Reading a minibinder interface on a NifU domain

The binder covers a largely helical surface on a NIF system FeS cluster assembly NifU C-terminal domain-containing protein from Candidatus Komeilibacteria. Nonpolar side chains run through this patch, with charged ones alongside.

Target sequence: MKKKIESILARIRPALNFDGGDIELIKIDAKNRAVFIRFTGMCSHCSISEITLKHLVEREIKRSFPSIATIVAVS

Starting 72-residue minibinder: SRTERELVRVERERATTRQLFEEMIRELEEEAKTSPEAKTLLGHAIALAERQMRKASERIEELRRRVRRGEN

Structure prediction before any mutation:
């Protein structure tokens, strides 16, 4: 699970890097079926982009792991 | 040169990132036919893709200018 999630994030990371941002996997909570991620380097005026990116990441992760209930973006 | 290697890398990343956005948008377009949530996300995904592709193109042009000036 972790390796596949990391590869999904790696595919998306260049899109963030063009704007000085990054994304990292914080943890996988199997009990609550949750994946915790962090966006870094994003500007304060890019909040809509972060929300959109979270949803796109969620879609890609759930395609591989339908049992995952939520993606949590931590600060 | 280091700048030339960076240019090649960023050009490759732009191409693969474009393909990723195209795949995601194509999937969202199909889902948007029956899902209002997917239709909303589709609009935001298109805007995000356009913004990030513009940023990538700007970075590539800056690197090309540095290469033309002989910067390492």
């Amino acid at each position: 699970m972790k390796k596949k999630i990391e590869s999904i994030l790696a595919r998306i990371r260049p899109a963030l890097n063009f704007d000085g941002g990054d994304i990292e996997l914080i943890k996988i909570d199997a009990k609550n079926r949750a994946v915790f991620i962090r966006f870094t380097g994003m500007c304060s005026h890019c909040s809509i982009s972060e929300i959109t990116l979270k949803h796109l990441v969620e879609r890609e992760i759930k395609r591989s792991f339908p049992s995952i209930a939520t993606i949590v973006a931590v600060s | 040169s280091r700048t030339e290697r960076e240019l090649v890398r960023v050009e490759r990343e732009r191409a693969t990132t474009r393909q990723l956005f195209e795949e995601m948008i194509r999937e969202l377009e199909e889902e948007a036919k029956t899902s209002p949530e997917a239709k909303t996300l589709l609009g935001h995904a298109i805007a995000l893709a356009e913004r990030q592709m513009r940023k990538a193109s700007e970075r590539i042009e800056e690197l090309r200018r540095r290469v033309r000036r002989g910067e390492n």

Two binder helices lie against target residues that include A15, F18 and D19 on one stretch and T52, L56 and R59 on another. All structures and shifts in binding described here come from computation, not experiment. Each variant is built on and compared with the baseline, the best design so far, and all mutations are in the binder.

1. Problem: Binder T17, in the first helix, touches target A15 and F18, while binder Q52, in the second, hydrogen-bonds to the backbone of A15. What follows from T to F at position 17 with Q to H at position 52? Solution: The variant is expected to be a much weaker binder. F17 touches only target A15, and H52 rests on A15 and F18. Two new rings may crowd this patch, though neither mutation is tested alone.

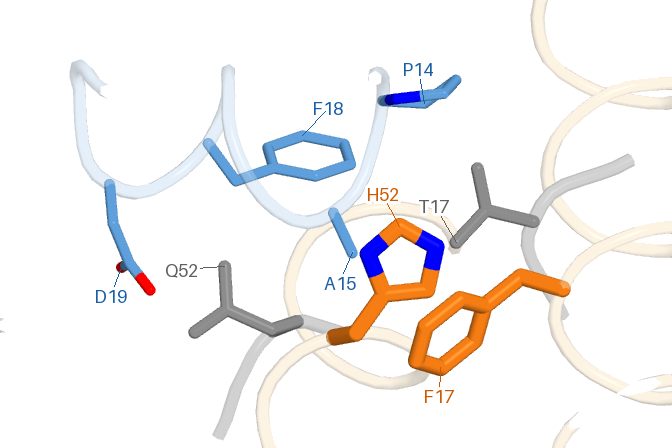
T to F at position 17 and Q to H at position 52 near target A15 and F18, with old side chains gray, new ones orange and target residues blue. In every panel, a dashed line is a polar contact in that particular model; only those that persist from model to model count as bonds in the text.

2. Problem: Binder F21 touches target A15, and binder A45 touches target L56. How does F to Y at position 21 fare with A to W at position 45? Solution: It comes out far behind in the prediction. No reliable bound arrangement emerges, so a clash from the added bulk is only a guess.

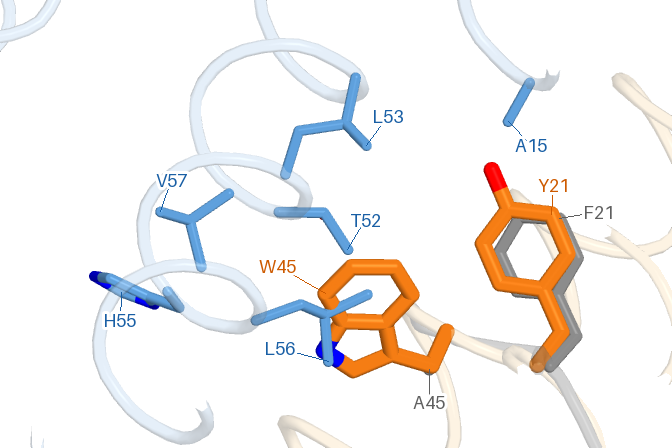
F to Y at position 21 and A to W at position 45, overlaid on the baseline pose near target A15 and L56.

3. Problem: Binder M53, in the second helix, grazes target F18. What does M to F at position 53 do? Solution: The calculation strongly disfavors it. The ring finds no lasting partner, and binder L48 loses target T52 as other contacts shift, suggesting an indirect disturbance of the fit.

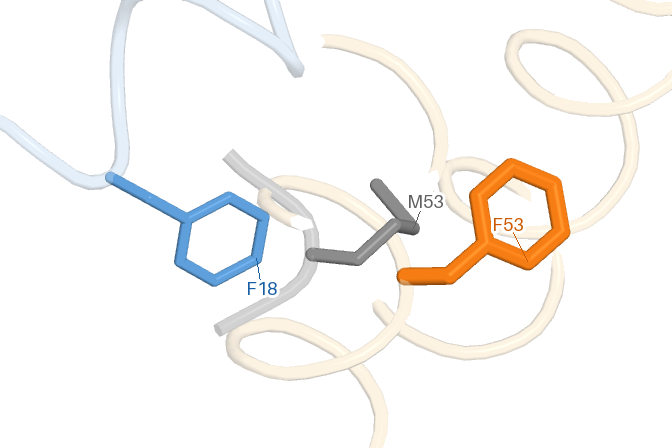
M to F at position 53, with target F18.

4. Problem: Binder R51 forms a salt bridge with target D19. What happens with R to I at position 51? Solution: A weaker binder is expected. Isoleucine makes no stable target contact, and losing the charge pair is the likely cost.

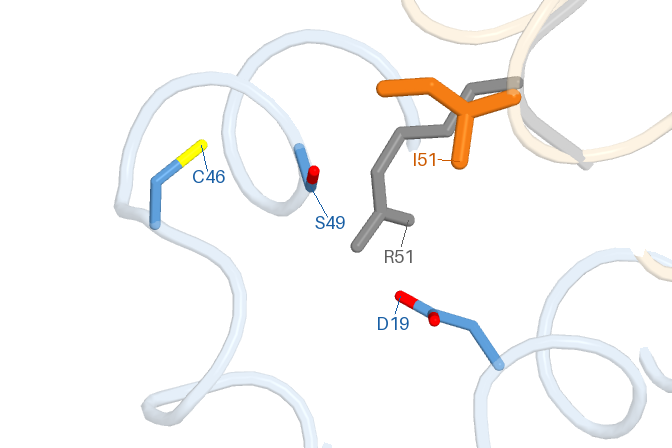
R to I at position 51, with target D19, C46 and S49.

5. Problem: Binder E27 pairs with target R63 but lies near the negative target E60, and binder E31 pairs with target R59. What comes of E to D at position 27 with E to K at position 31? Solution: The variant comes out far ahead in the prediction and becomes the baseline. Binder D27 and E23 now pair with target R59, while K31 has no steady partner. Shortening one acid and removing another may ease charge crowding, although E23 now approaches target E60. The mutations' separate contributions are unknown.

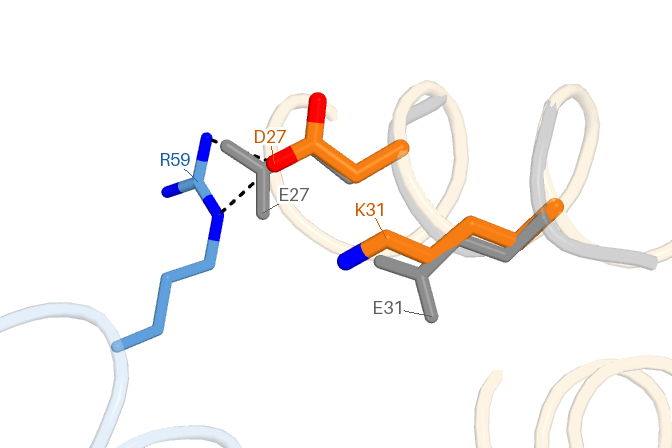
E to D at position 27 and E to K at position 31 near target R59, with the old binder overlaid on the new pose.

6. Problem: Binder T17 now touches target A15, and binder H44 touches target I48. How does T to Y at position 17 fare with H to T at position 44? Solution: The pair is heavily disfavored by the calculation. Y17 covers target P14, A15 and F18, and T44 keeps target I48 while hydrogen-bonding to target T52. However, binder L20 loses target I12, as in variant 1, hinting that a ring at position 17 displaces neighboring packing.

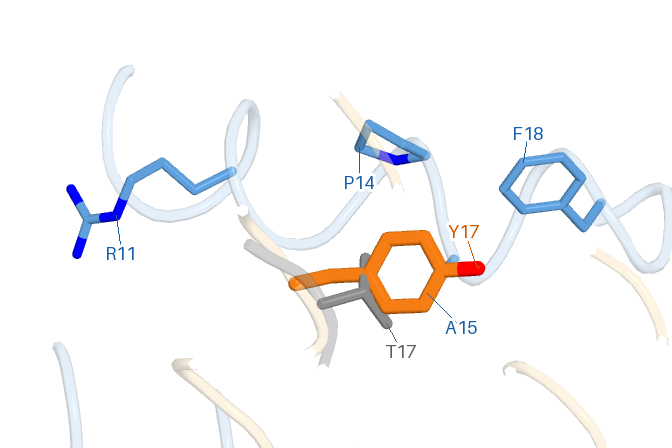
T to Y at position 17, with target R11, P14, A15 and F18.

7. Problem: Binder I46 and I60, in the second helix, make no lasting target contact. What follows from I to R at position 46 with I to V at position 60? Solution: This is expected to be a stronger binder, and both mutations are carried forward. Neither new residue engages the target, though binder V10 now reaches target F18. The contacts offer no clear explanation.

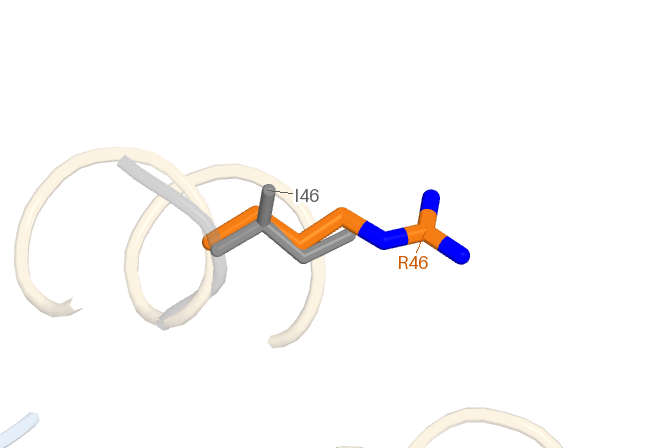
I to R at position 46, with no target residue near enough to draw.

8. Problem: Binder A45 now only brushes target T52. What does A to S at position 45 do? Solution: The prediction is about level, so the baseline stays. Serine brushes the same residue, and its similar size probably explains the tolerance.

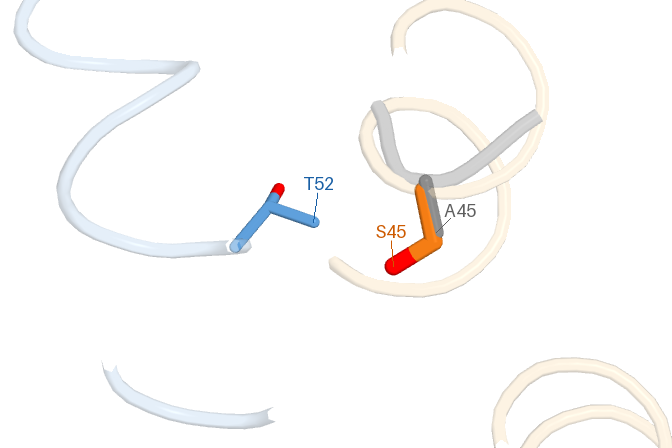
A to S at position 45, with target T52.

9. Problem: Binder D27 pairs with target R59, and binder K55 lies against target F18 and D19. What happens with D to Q at position 27 and K to S at position 55? Solution: The variant falls far behind in the prediction. Q27 offers target R59 a hydrogen bond in place of a salt bridge, and S55 keeps F18 but loses D19. Each mutation removes a complementary charge, so either or both may contribute.

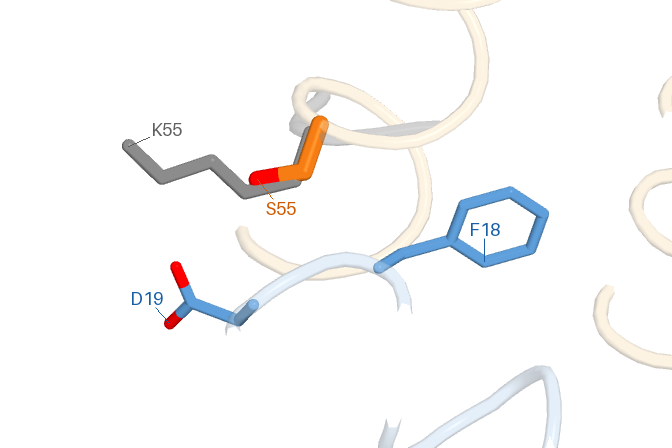
K to S at position 55, with target F18 and D19.

10. Problem: Binder A56 touches target F18, while the binder's own R59 has no steady target partner. How does A to S at position 56 fare with R to F at position 59? Solution: The calculation disfavors it. S56 still meets target F18 and F59 skims it, but binder K55 loses that contact. Packing around the ring may suffer from either mutation.

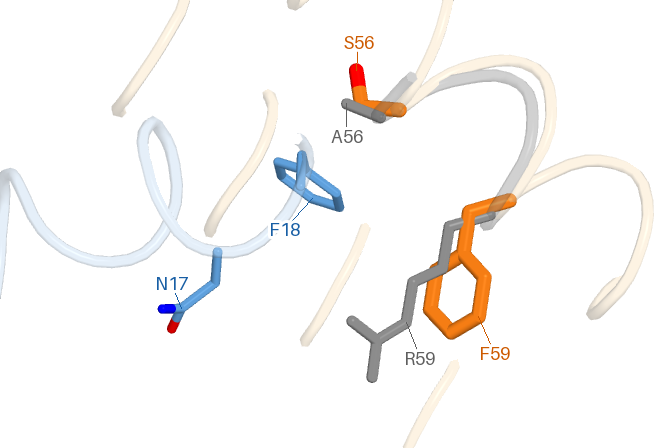
A to S at position 56 and R to F at position 59, with target N17 and F18.

11. Problem: Binder L20 sits against target R11, I12 and E60, and binder L48 against target T52 and L53. What comes of L to H at position 20 with L to V at position 48? Solution: A far weaker binder is expected. Its placement on the target is uncertain, leaving no contacts to interpret. Polar histidine and shorter valine plausibly fill these largely nonpolar sites less well.

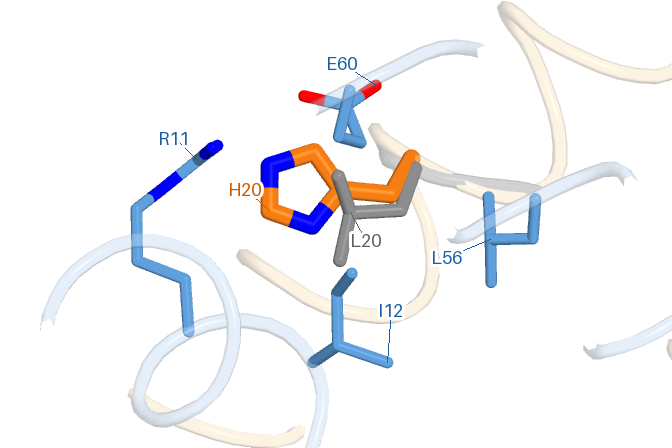
L to H at position 20, overlaid on the baseline pose near target R11, I12, L56 and E60.

12. Problem: Binder V10 touches target F18, and binder M24 touches target H55 and L56. What follows from V to F at position 10 with M to Q at position 24? Solution: The pair comes out behind in the prediction. F10 keeps target F18, and Q24 keeps target L56 while hydrogen-bonding to H55 and the backbone of T52. Those bonds may not repay the cost of stripping water from an amide, although the larger F10 could also be responsible.

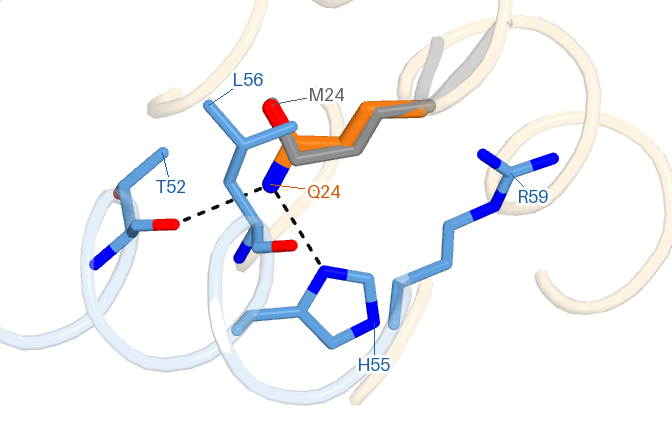
M to Q at position 24, with target T52, H55, L56 and R59.

13. Problem: Binder K55 rests on target F18 and D19. What does K to D at position 55 do? Solution: It is strongly disfavored by the calculation. D55 still touches F18 but puts a negative charge beside target D19, probably turning attraction into repulsion.

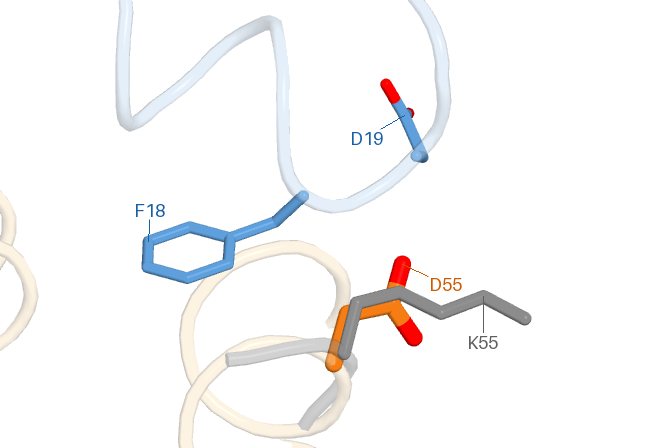
K to D at position 55, with target F18 and D19.

14. Problem: Binder Q52 hydrogen-bonds to the backbone of target A15. What happens with Q to I at position 52? Solution: The calculation favors this variant, which becomes the baseline. Isoleucine nestles against target A15, F18 and D19, and binder E13 regains F18. Compact nonpolar packing appears to be worth more here than the hydrogen bond.

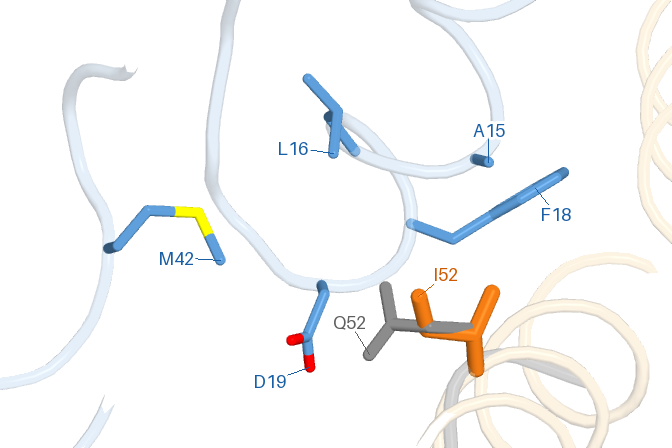
Q to I at position 52, with target A15, F18 and D19.

15. Problem: Binder A56 sits against target F18. How does A to F at position 56 fare? Solution: The variant is expected to be a weaker binder. F56 reaches target P14 and F18, but binder V10 and E13 lose F18, and binder T17 loses target A15. The ring seems to push the first helix away from its contacts.

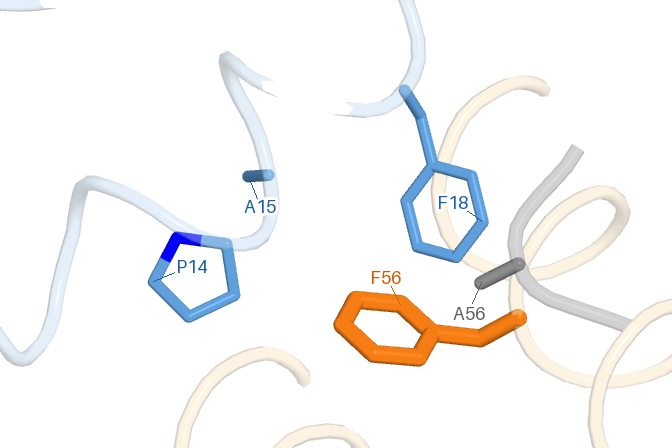
A to F at position 56, with target P14, A15 and F18.

16. Problem: Binder R14 grazes target F18, and binder A45 grazes target T52. What comes of R to F at position 14 with A to L at position 45? Solution: In the prediction, it comes out behind. F14 remains a glancing contact and L45 settles on target T52, while binder I52 loses target F18 and binder L20 loses target R11. Either mutation may shift the fit.

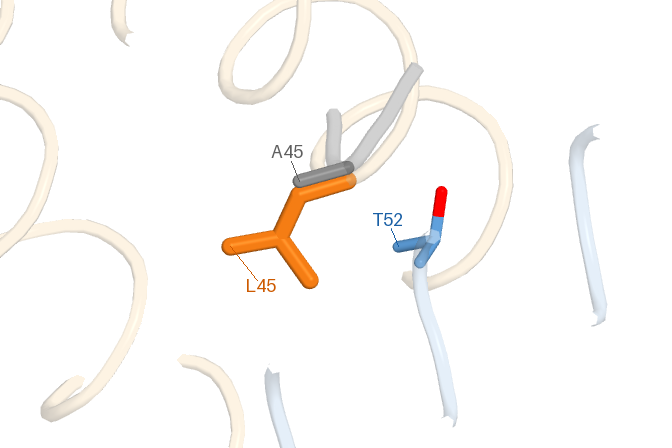
A to L at position 45, with target T52.

17. Problem: Binder E13 touches target P14 and F18, and binder E23 pairs with target R59 and R63 near target E60. What follows from E to N at position 13 with E to A at position 23? Solution: Predicted binding is essentially unchanged, and the baseline stays. N13 keeps both contacts, while A23 scarcely reaches target R59. Relief from repulsion may offset the lost salt bridges.

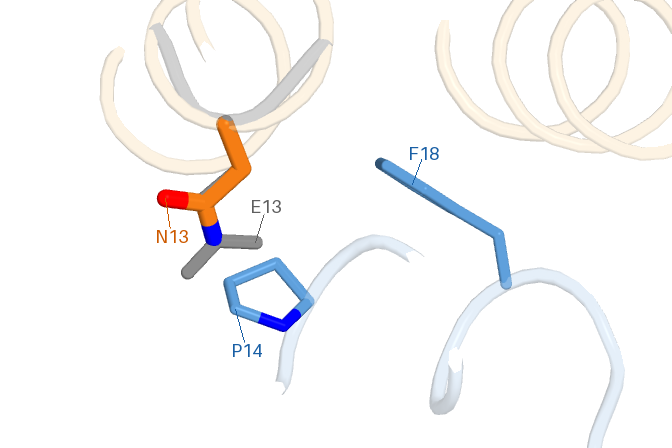
E to N at position 13, with target P14 and F18.

The best design overall is variant 14, expected to be a much stronger binder than the start. It carries D27, K31, R46, I52 and V60.

Final sequence: SRTERELVRVERERATTRQLFEEMIRDLEEKAKTSPEAKTLLGHARALAERIMRKASERVEELRRRVRRGEN

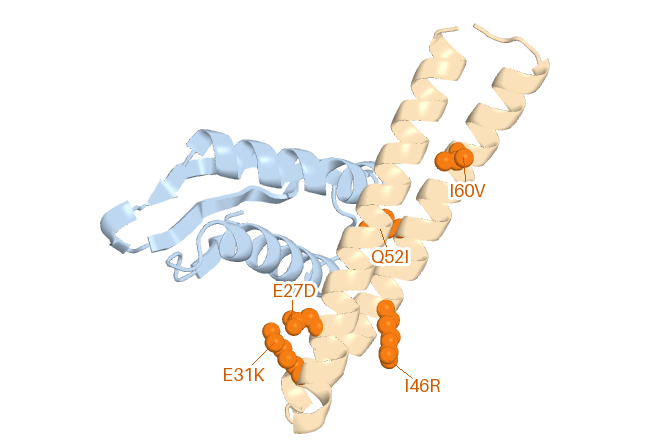
The final complex, with the target pale blue, the binder pale orange and side chains that differ from the start as orange spheres.

The predictions favor compact packing around target A15 and F18, with isoleucine at binder position 52 and small residues such as T17 and A56 nearby. They also favor keeping the nonpolar binder residues L20, M24 and L48 against target I12, L56 and L53 respectively, though these positions are tested only in paired mutations.

For charge, the predictions favor positive side chains at binder positions 51 and 55 beside target D19, and binder D27 facing target R59, in combination with binder K31. Binder positions 13 and 23 appear more forgiving, and position 45 accepts alanine or serine. The calculations argue against an acid at position 55 or phenylalanine at 53 or 56 and, less certainly, against bulky residues at 17 or 45 and polar ones at 20 or 24.